# A nanobody on a TonB C-terminal domain

## The starting design and how it sits

The starting design is a 117-residue nanobody set against a TonB C-terminal domain-containing protein from a Betaproteobacteria bacterium. Nothing here is measured in a laboratory: structures and effects on binding are all model predictions.

Target sequence: MAPAPKPAPPPQAVKPAPPAEPVNPLKSMARDAKEYRKDAARHLYNKYPDKVFAGKLPPMLKAVGVIDVVVGPNGQVLELIWARPPRHVPEVMRDIEAMIRQAGPFPAPVNLRRVTYTETWLWHKSGQFQLDTLTEGQN

Starting nanobody: QVQLQESGGGLVQAGGSLRLSCAASGSLSNAHFTGWYRQAPGKQRELVAVILGERTAYADSVKGRFTISRDNAKNTVYLQMDSLRPEDTAVYYCNAFYRRGGYHDYWGQGTQVTVSS

Backbone model:
């Protein structure tokens, strides 16, 4: 039994539209999330070259965490979801979240419009990091 | 659901060796990473060693003394602990994280390692 239609509410004053989001010149031509992961990881390395641990896995590893970054059509960070939080080091969780947000916008996923970027962060005691995507082959 | 069961802990003299085992009820070759953590009395749990893909990594405090390995046929991960020191005294926990078929983070119940002077 369908409910009766409600009368339309009276028009409300329309707030000014927020400013248009800046045009993001970075584009990713990835056709799936696996390809996009490489572009997003490279973007993070380009944003934080002094914080990337060069070479093989750091010998003084403090944390391993897995996070999902939901990336919108203009590369904006829409949501951060921890798939596996490094709960024993909540300060590292906060640092990773801040670094991801400050690296926004990511390359715009022009072929996907929206994509979830899943990444494993390997966090060194010094505060340097590596990303699984760029230290390994295929996942 | 994967169950992890540690074994091989015990009392050992400083300078000695122990080998911890962690038997898994599911495939460890499908895990995204497998590792060992430890928690000493009054301290936070800390990462000891991890296998991620073909790579291994170690906490600084155990590098050169501990070796992590995995036997896929036995579904078992090992921690070989050599040159043990009293500061290695802790409960050691096996961990396996999976991302195929959803995110799953499994922990064992732990095994006590006590290193006497």
């Amino acid at each position: 039994m369908a409910p009766a239609p409600k009368p339309a509410p009276p028009p409300q004053a329309v707030k000014p539209a927020p400013p248009a989001e800046p045009v993001n010149p970075l584009k990713s031509m990835a056709r799936d999330a696996k390809e996009y992961r490489k572009d997003a990881a490279r973007h993070l390395y380009n944003k934080y070259p002094d914080k990337v641990f060069a070479g093989k896995l750091p010998p003084m590893l403090k944390a391993v965490g897995v996070i999902d970054v939901v990336v919108g059509p203009n590369g904006q960070v829409l949501e951060l979801i921890w798939a596996r939080p490094p709960r024993h080091v909540p300060e590292v969780m906060r640092d990773i979240e801040a670094m991801i947000r400050q690296a926004g916008p990511f390359p715009a996923p022009v072929n996907l419009r929206r994509v979830t970027y899943t990444e494993t962060w390997l966090w060194h005691k010094s505060g340097q990091f590596q990303l699984d995507t760029l230290t390994e082959g295929q996942n | 659901q994967v169950q992890l069961q540690e074994s091989g802990g015990g009392l050992v003299q400083a300078g000695g060796s122990l080998r911890l085992s962690c038997a898994a009820s599911g495939s460890l070759s499908n895990a995204h990473f497998t590792g060992w953590y430890r928690q000493a009395p009054g301290k936070q749990r800390e990462l000891v060693a991890v296998i991620l893909g073909e790579r291994t990594a170690y906490a600084d405090s155990v590098k050169g003394r501990f070796t992590i390995s995995r036997d896929n046929a036995k579904n078992t991960v090992y921690l070989q602990m050599d040159s043990l020191r009293p500061e290695d005294t802790a409960v050691y926990y096996c961990n396996a994280f999976y991302r195929r078929g959803g995110y799953h983070d499994y922990w064992g119940q732990g095994t006590q390692v006590t290193v006497s002077s």

Numbering runs sequentially along each chain, with no antibody scheme. The binder's CDR1 and CDR3 loops lie across the target's strands, meeting Val64, Val66, Asp68, Ala83, Arg84, Thr118 and Thr120. CDR2 reaches the target's Leu57, Leu61, Asp132 and Thr135. In the framework, Tyr37 hydrogen-bonds to the target's Arg84, while Leu47, Asp60 and Lys63 rest on the target loop from Pro59 to Leu61.

Each trial makes paired swaps in the binder and is compared with the running best, initially the starting design. The two swaps share the outcome, so explanations are inferences.

## The strand face around the target's Arg84

Q: Trial 1 swaps Ala59 to Met and Asp105 to Trp. Ala59 grazes the target's Pro59, and Asp105 forms a salt bridge with the target's Arg84. Where does predicted binding rank against the running best?

A: Far below it. The model cannot place the variant reliably. Trading a charge partner for a bulky ring may contribute.

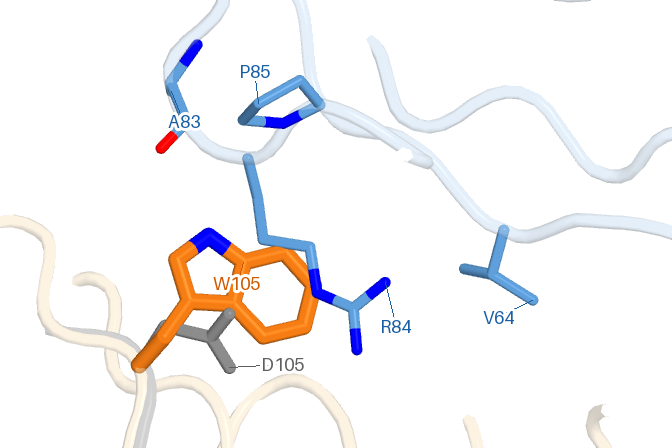
Asp105 to Trp, overlaid on the earlier pose near target Arg84 and Pro85, with the old side chain gray, the new one orange and target residues blue. Only one of the repeated predictions is pictured each time, with dashes for its possible hydrogen bonds; some don't hold up in repeat predictions, and the text doesn't count them.

Q: Trial 2 swaps Phe33 to Lys and Thr56 to Pro. Phe33 lies against the target's Val64 and Arg84; Thr56 has no lasting contact. Is this variant predicted to outperform the running best?

A: No, it falls far short, with no dependable pose. Lysine would put a positive charge beside the target's arginine, and proline may distort CDR2.

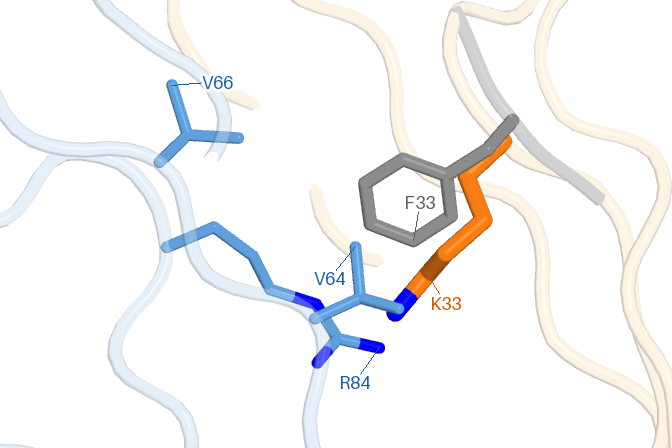
Phe33 to Lys, overlaid on the earlier pose near target Val64, Val66 and Arg84.

Q: Trial 3 swaps Phe97 to His and Tyr103 to Ile. Phe97 covers the target's Val66, Ala83 and Arg84. Tyr103 hydrogen-bonds to the target's Asp68 and Thr118 and touches Ala83. Is predicted binding stronger or weaker?

A: Much weaker, and the pose is uncertain. Histidine is smaller and more polar than phenylalanine, and isoleucine cannot supply tyrosine's hydroxyl bonds.

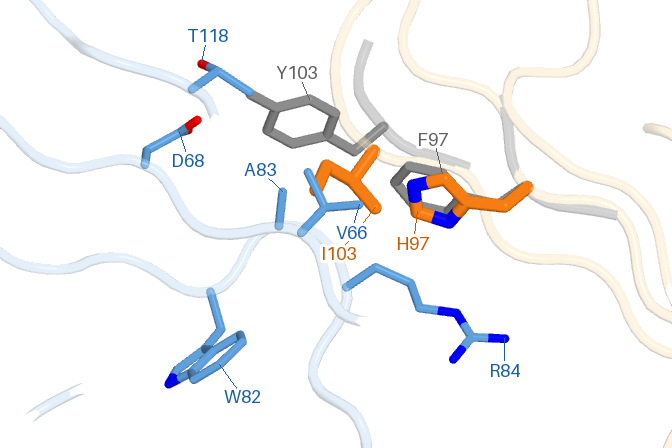
Phe97 to His and Tyr103 to Ile, overlaid on the earlier pose near target Val66, Asp68, Arg84 and Thr118.

## CDR2 and the neighbouring edge of CDR3

Q: Trial 4 swaps Glu54 to Arg and Arg99 to Met. Glu54 has no regular partner, and Arg99 only brushes the target's Thr118, Thr120, Asp132 and Asn139. Does this cost any predicted binding?

A: No, it gains a great deal, and both swaps carry forward. Met99 settles on the target's Val66, and the binder's Arg55 now meets the target's Gly137. Arg54 has no steady contact here. A nonpolar chain plausibly suits the valine better than a loosely held charge.

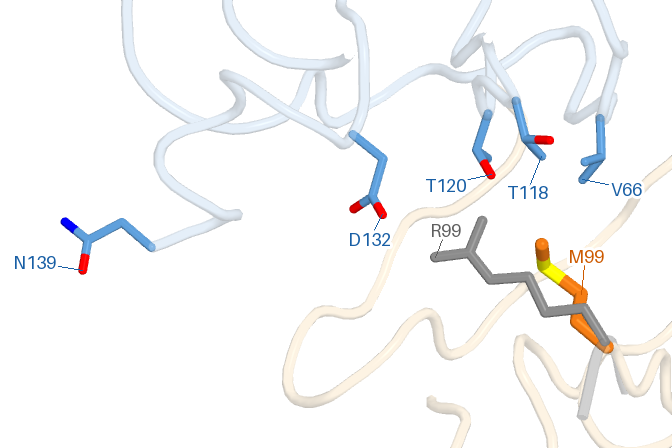
Arg99 to Met near target Val66, Thr118, Thr120, Asp132 and Asn139.

Q: Trial 5 swaps Thr56 to Ile and Ala57 to Gly. Thr56 now skims the target's Leu57 and Gln138, and Ala57 rests on the target's Leu61. How does predicted binding rank?

A: Above the running best, so both swaps stay. Ile56 holds no steady contact, and Gly57 scarcely reaches the target's Leu61. Contacts do not explain this gain.

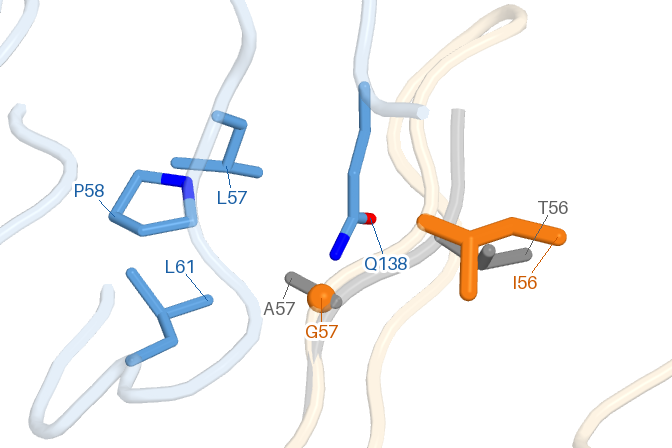
Thr56 to Ile and Ala57 to Gly near target Leu57, Leu61 and Gln138.

Q: Trial 6 swaps Arg55 to Lys and Gly57 to Val. Arg55 makes a salt bridge with the target's Asp132 and leans on Thr135; Gly57 grazes the target's Leu61. Does the model expect this to outperform the running best?

A: No, it does far worse. Lys55 keeps both contacts and Val57 meets the target's Leu57 and Leu61, but the binder's Leu47 loses the target's Leu61 and Ala63. The added bulk may push that loop off the framework.

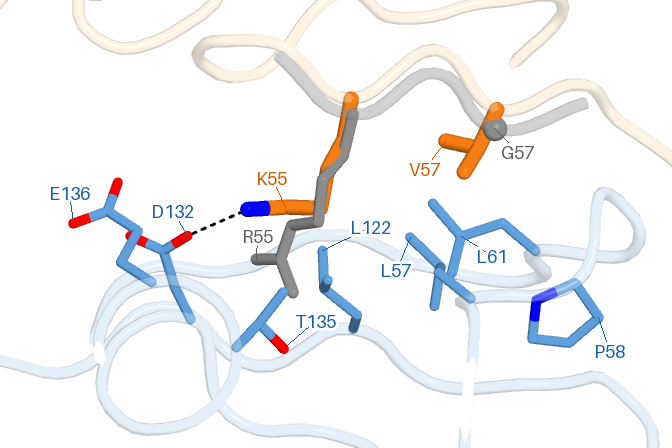
Arg55 to Lys and Gly57 to Val near target Leu57, Leu61, Asp132 and Thr135.

## Across the strands, from the target's Arg84 to Thr120

Q: Trial 7 swaps Leu52 to Gln and Asn95 to Tyr. Leu52 sits against the target's Asp132, and Asn95 hydrogen-bonds to the target's Arg84. Stronger or weaker, by prediction?

A: Far weaker, and no trustworthy pose emerges. Glutamine makes a nonpolar contact polar, while tyrosine may crowd the space around the arginine.

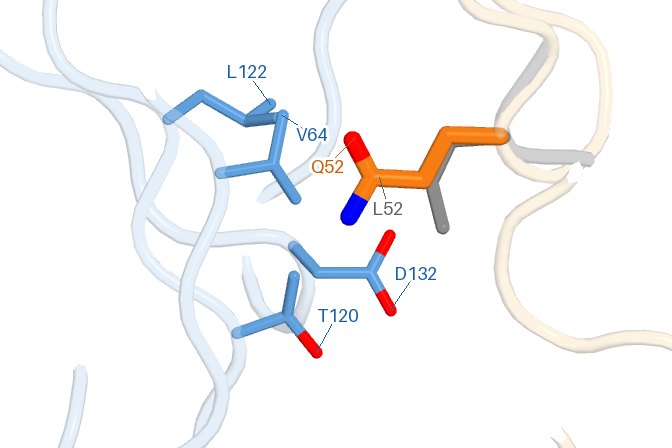
Leu52 to Gln, overlaid on the earlier pose near target Thr120, Leu122 and Asp132.

Q: Trial 8 swaps Tyr58 to Gly and Phe97 to Trp. Tyr58 makes backbone-to-backbone hydrogen bonds with the target's Met60 and Leu61; Phe97 covers the target's Val66 and Arg84. Is there a cost in computed binding?

A: Yes, a large one. Gly58 keeps the backbone bonds and Trp97 adds the target's Ala83, but Tyr103 loses the target's Thr118 and Leu47 loses the target's Ala63. The larger ring may displace its neighbours, or glycine may loosen the backbone.

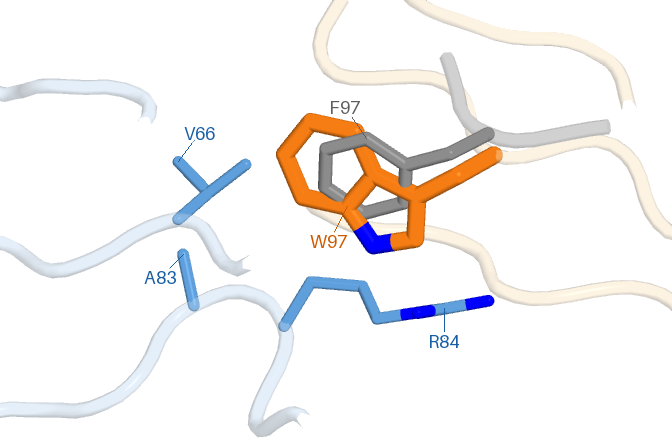
Phe97 to Trp near target Val66, Ala83 and Arg84.

Q: Trial 9 swaps His32 to Ile and Gly57 to Arg. His32 hydrogen-bonds to the target's Thr120, and Gly57 lightly touches the target's Leu61. Where does the prediction rank this variant?

A: Far below the running best, without a reliable placement. Isoleucine cannot make that side-chain bond, and position 57 may lack room for arginine.

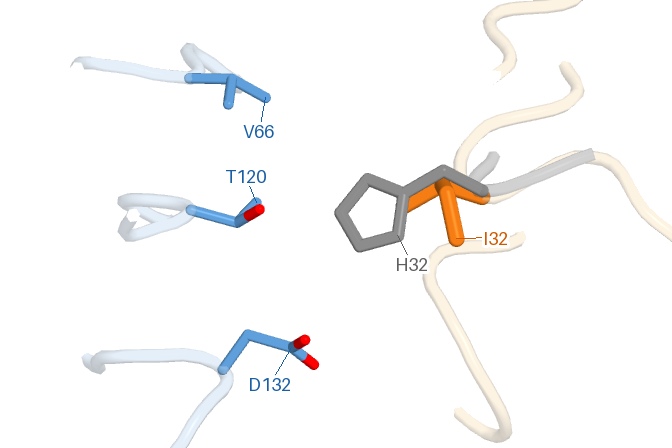
His32 to Ile, overlaid on the earlier pose near target Val66, Thr120 and Asp132.

Q: Trial 10 swaps Asn95 to Thr and Phe97 to Met. Asn95 hydrogen-bonds to the target's Arg84, and Phe97 spans that arginine and Val66. Is it fair to say predicted binding beats the running best?

A: No, it trails badly. Thr95 keeps the bond, but Met97 reaches only the target's Val66. The binder's Tyr37, Leu47 and Tyr103 lose the target's Arg84, Ala63 and Thr118, respectively. A flexible chain probably supports this patch less well than a flat ring.

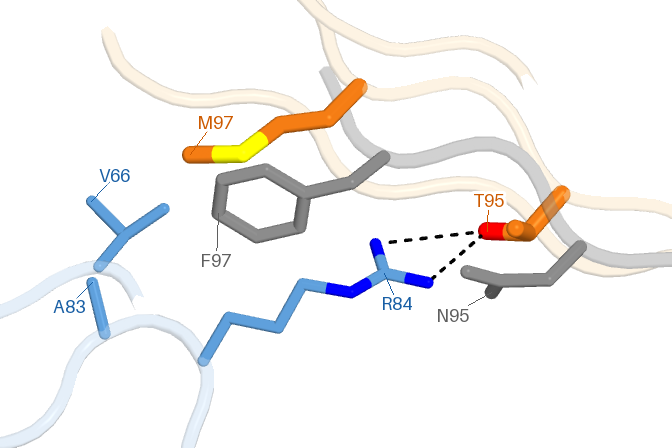
Asn95 to Thr and Phe97 to Met near target Val66, Ala83 and Arg84.

Q: Trial 11 swaps Thr34 to Ser and Asn95 to Glu. Thr34 has no steady contact, and Asn95 hydrogen-bonds to the target's Arg84. Is modelled binding stronger or weaker?

A: Stronger, and both swaps join the running best. Ser34 stays clear of the target. Glu95 forms a salt bridge with the target's Arg84, while Asp105 gives up its own and Leu47 loses the target's Ala63. Position 95 may be the better place for a countercharge.

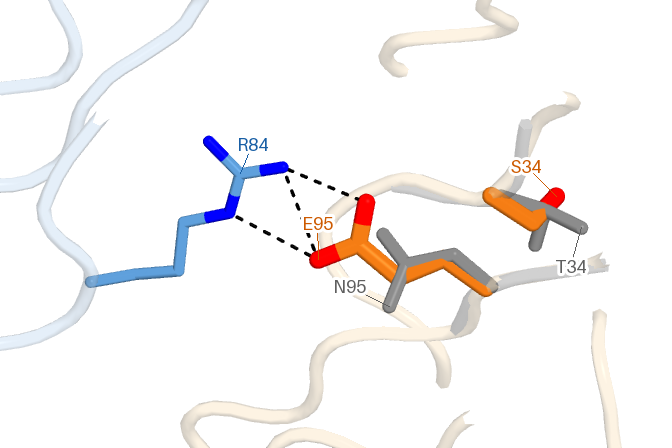
Thr34 to Ser and Asn95 to Glu, with target Arg84.

## The target's Asp132 and Thr135

Q: Trial 12 swaps Arg55 to Pro and Glu95 to Ser. Arg55 pairs with the target's Asp132 and hydrogen-bonds to both backbone and side chain of Thr135. Glu95 pairs with the target's Arg84. Is predicted binding lost?

A: Yes, heavily. Pro55 has no lasting contact, Ser95 manages only a hydrogen bond, and Tyr37 leaves the target's His88. Asp105 regains its salt bridge to the target's Arg84, apparently too little to replace the two removed.

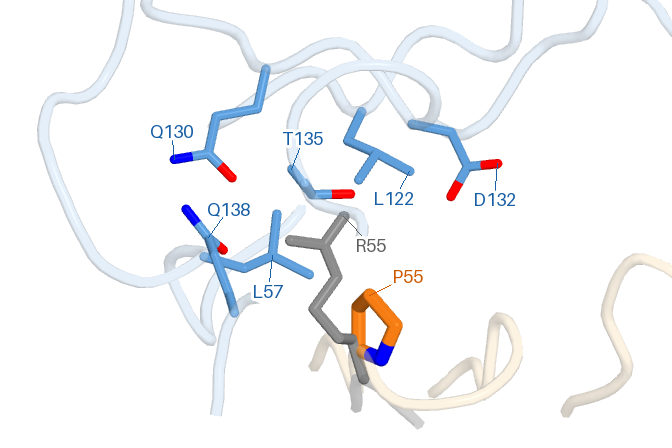
Arg55 to Pro near target Leu57, Asp132 and Thr135.

Q: Trial 13 swaps His32 to Val and Arg55 to Ile. His32 bonds to the target's Thr120, and Arg55 holds the target's Asp132 and Thr135. How does computed binding rank?

A: Far below the running best. Val32 hardly reaches the target's Thr120. Ile55 finds the target's Leu57, Leu122, Gly137 and Gln138, while the binder's Leu52 loses Leu122. The new packing seems a poor substitute for the polar bonds.

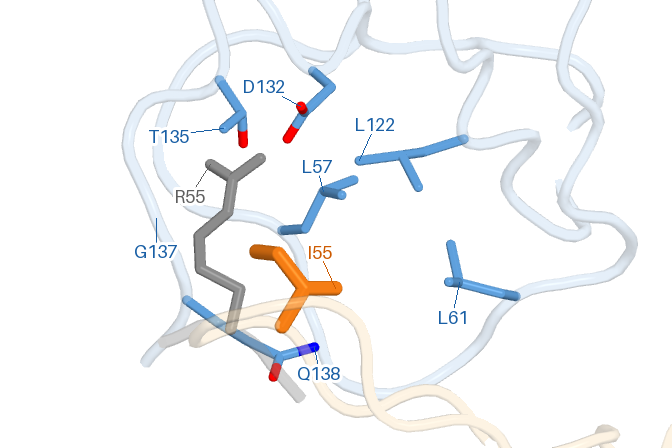
Arg55 to Ile near target Leu57, Leu122, Asp132, Thr135 and Gln138.

## The nonpolar patches and their borders

Q: Trial 14 swaps Leu52 to Asn and Phe97 to Glu. Leu52 now nestles against the target's Thr120, Leu122 and Asp132; Phe97 covers the target's Val66, Ala83 and Arg84. Is this expected to outperform the running best?

A: No, it underperforms by a wide margin and has no convincing pose. Both swaps put polar groups on partly nonpolar surfaces, which probably outweighs any attraction between glutamate and arginine.

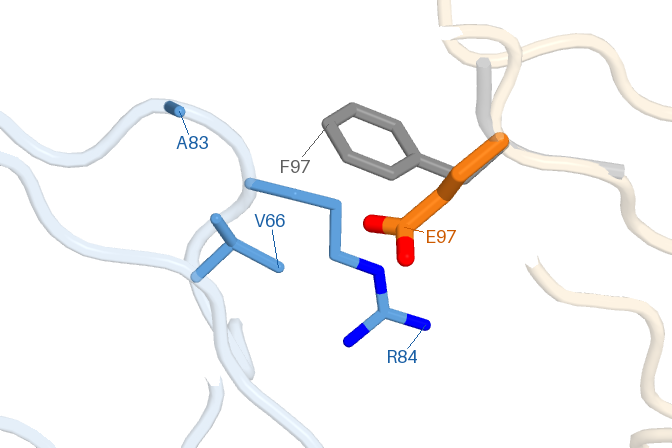
Phe97 to Glu, overlaid on the earlier pose near target Val66, Ala83 and Arg84.

Q: Trial 15 swaps Val50 to Asn and Asp105 to Tyr. Val50 skims the target's Leu61 and Val64, and Asp105 now only grazes the target's Arg84. Is predicted binding stronger or weaker?

A: Much weaker, with the placement unresolved. Such light contacts explain little, though asparagine may suit those nonpolar neighbours poorly, and position 105 again trades an acid for a ring.

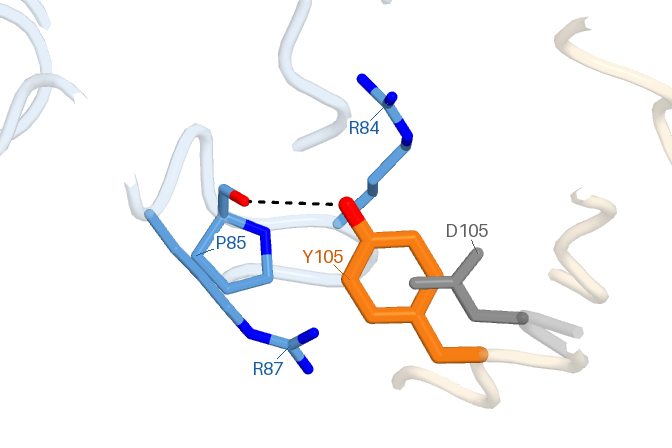
Asp105 to Tyr near target Arg84, Pro85 and Arg87.

Q: Trial 16 swaps Ile56 to Val and Phe97 to His. Ile56 brushes the target's Leu57, and Phe97 lies over the target's Val66, Ala83 and Arg84. Does modelled binding pay a price?

A: Yes, a steep one. Val56 gains a backbone hydrogen bond to the target's Gln138, but His97 keeps only Arg84, and Leu52 loses the target's Thr120. Uncovering the nonpolar patch is a likely cause.

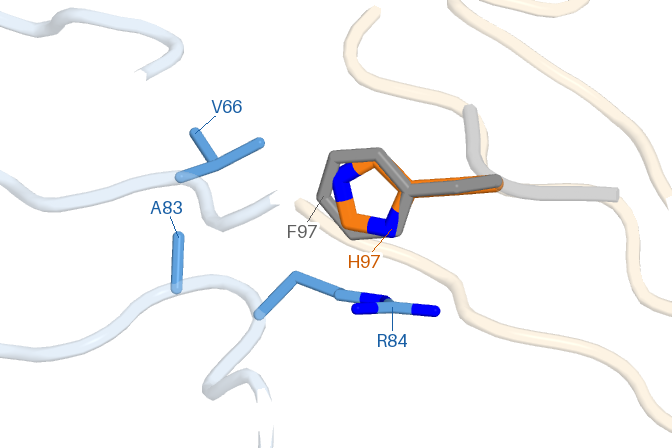
Phe97 to His near target Val66, Ala83 and Arg84.

Q: Trial 17 swaps Leu52 to Val and Glu95 to Tyr. Leu52 touches the target's Thr120, Leu122 and Asp132, and Glu95 forms its salt bridge with the target's Arg84. Where does predicted binding rank?

A: Far below the running best. Val52 reaches only the target's Leu122. Tyr95 touches and hydrogen-bonds to the arginine, while Tyr37 loses the target's His88. Shorter reach and lost charge pairing probably both matter.

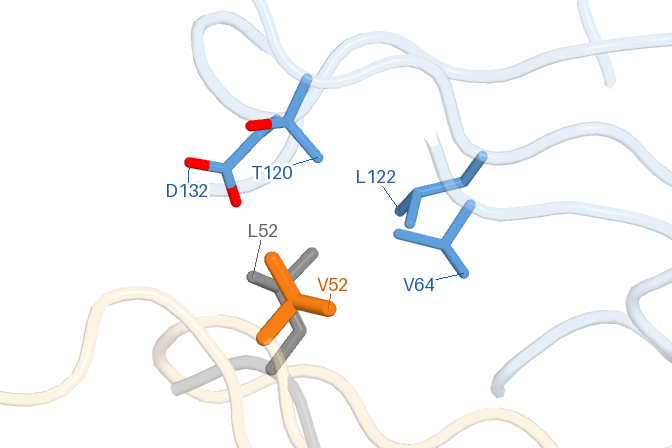
Leu52 to Val near target Val64, Thr120, Leu122 and Asp132.

## What this target wants

The best design comes from trial 11 and carries Ser34, Arg54, Ile56, Gly57, Glu95 and Met99. Its predicted binding is far better than the start's, and its interface is modelled with confidence. In this model, Arg54 bonds to the backbone of the target's Asn139 and Asp60 pairs with the target's Lys125, while Met99 shows no steady contact.

Final nanobody: QVQLQESGGGLVQAGGSLRLSCAASGSLSNAHFSGWYRQAPGKQRELVAVILGRRIGYADSVKGRFTISRDNAKNTVYLQMDSLRPEDTAVYYCEAFYMRGGYHDYWGQGTQVTVSS

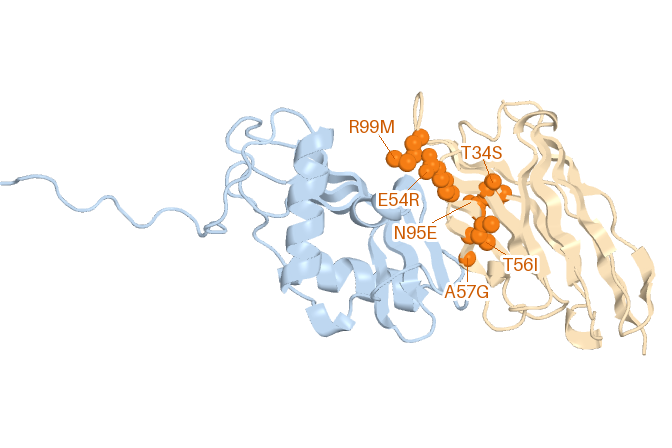
The final complex, with the target pale blue, the binder pale orange and side chains that differ from the start as orange spheres.

With the caution that no swap is tested alone, the predictions favor surrounding the target's Arg84 with an acid at binder position 95, a hydrogen bond from Tyr37, and the rings of Phe33 and Phe97. Those rings also cover the target's Val64 and Val66, and every variant replacing either fares far worse.

They also favor polar partners for polar sites: Arg55 for the target's Asp132 and Thr135, His32 for its Thr120, and Tyr103 for its Asp68 and Thr118. Leu52 supplies nonpolar reach to the target's Leu122. A tiny residue at binder position 57 suits the target's Leu61 loop, where Leu47 packs and the backbone of Tyr58 bonds.

The predictions argue against polar or shorter side chains at binder position 52, bulk at 57, aromatic rings at 95 or 105, and giving up hydrogen bonds or salt bridges for extra packing.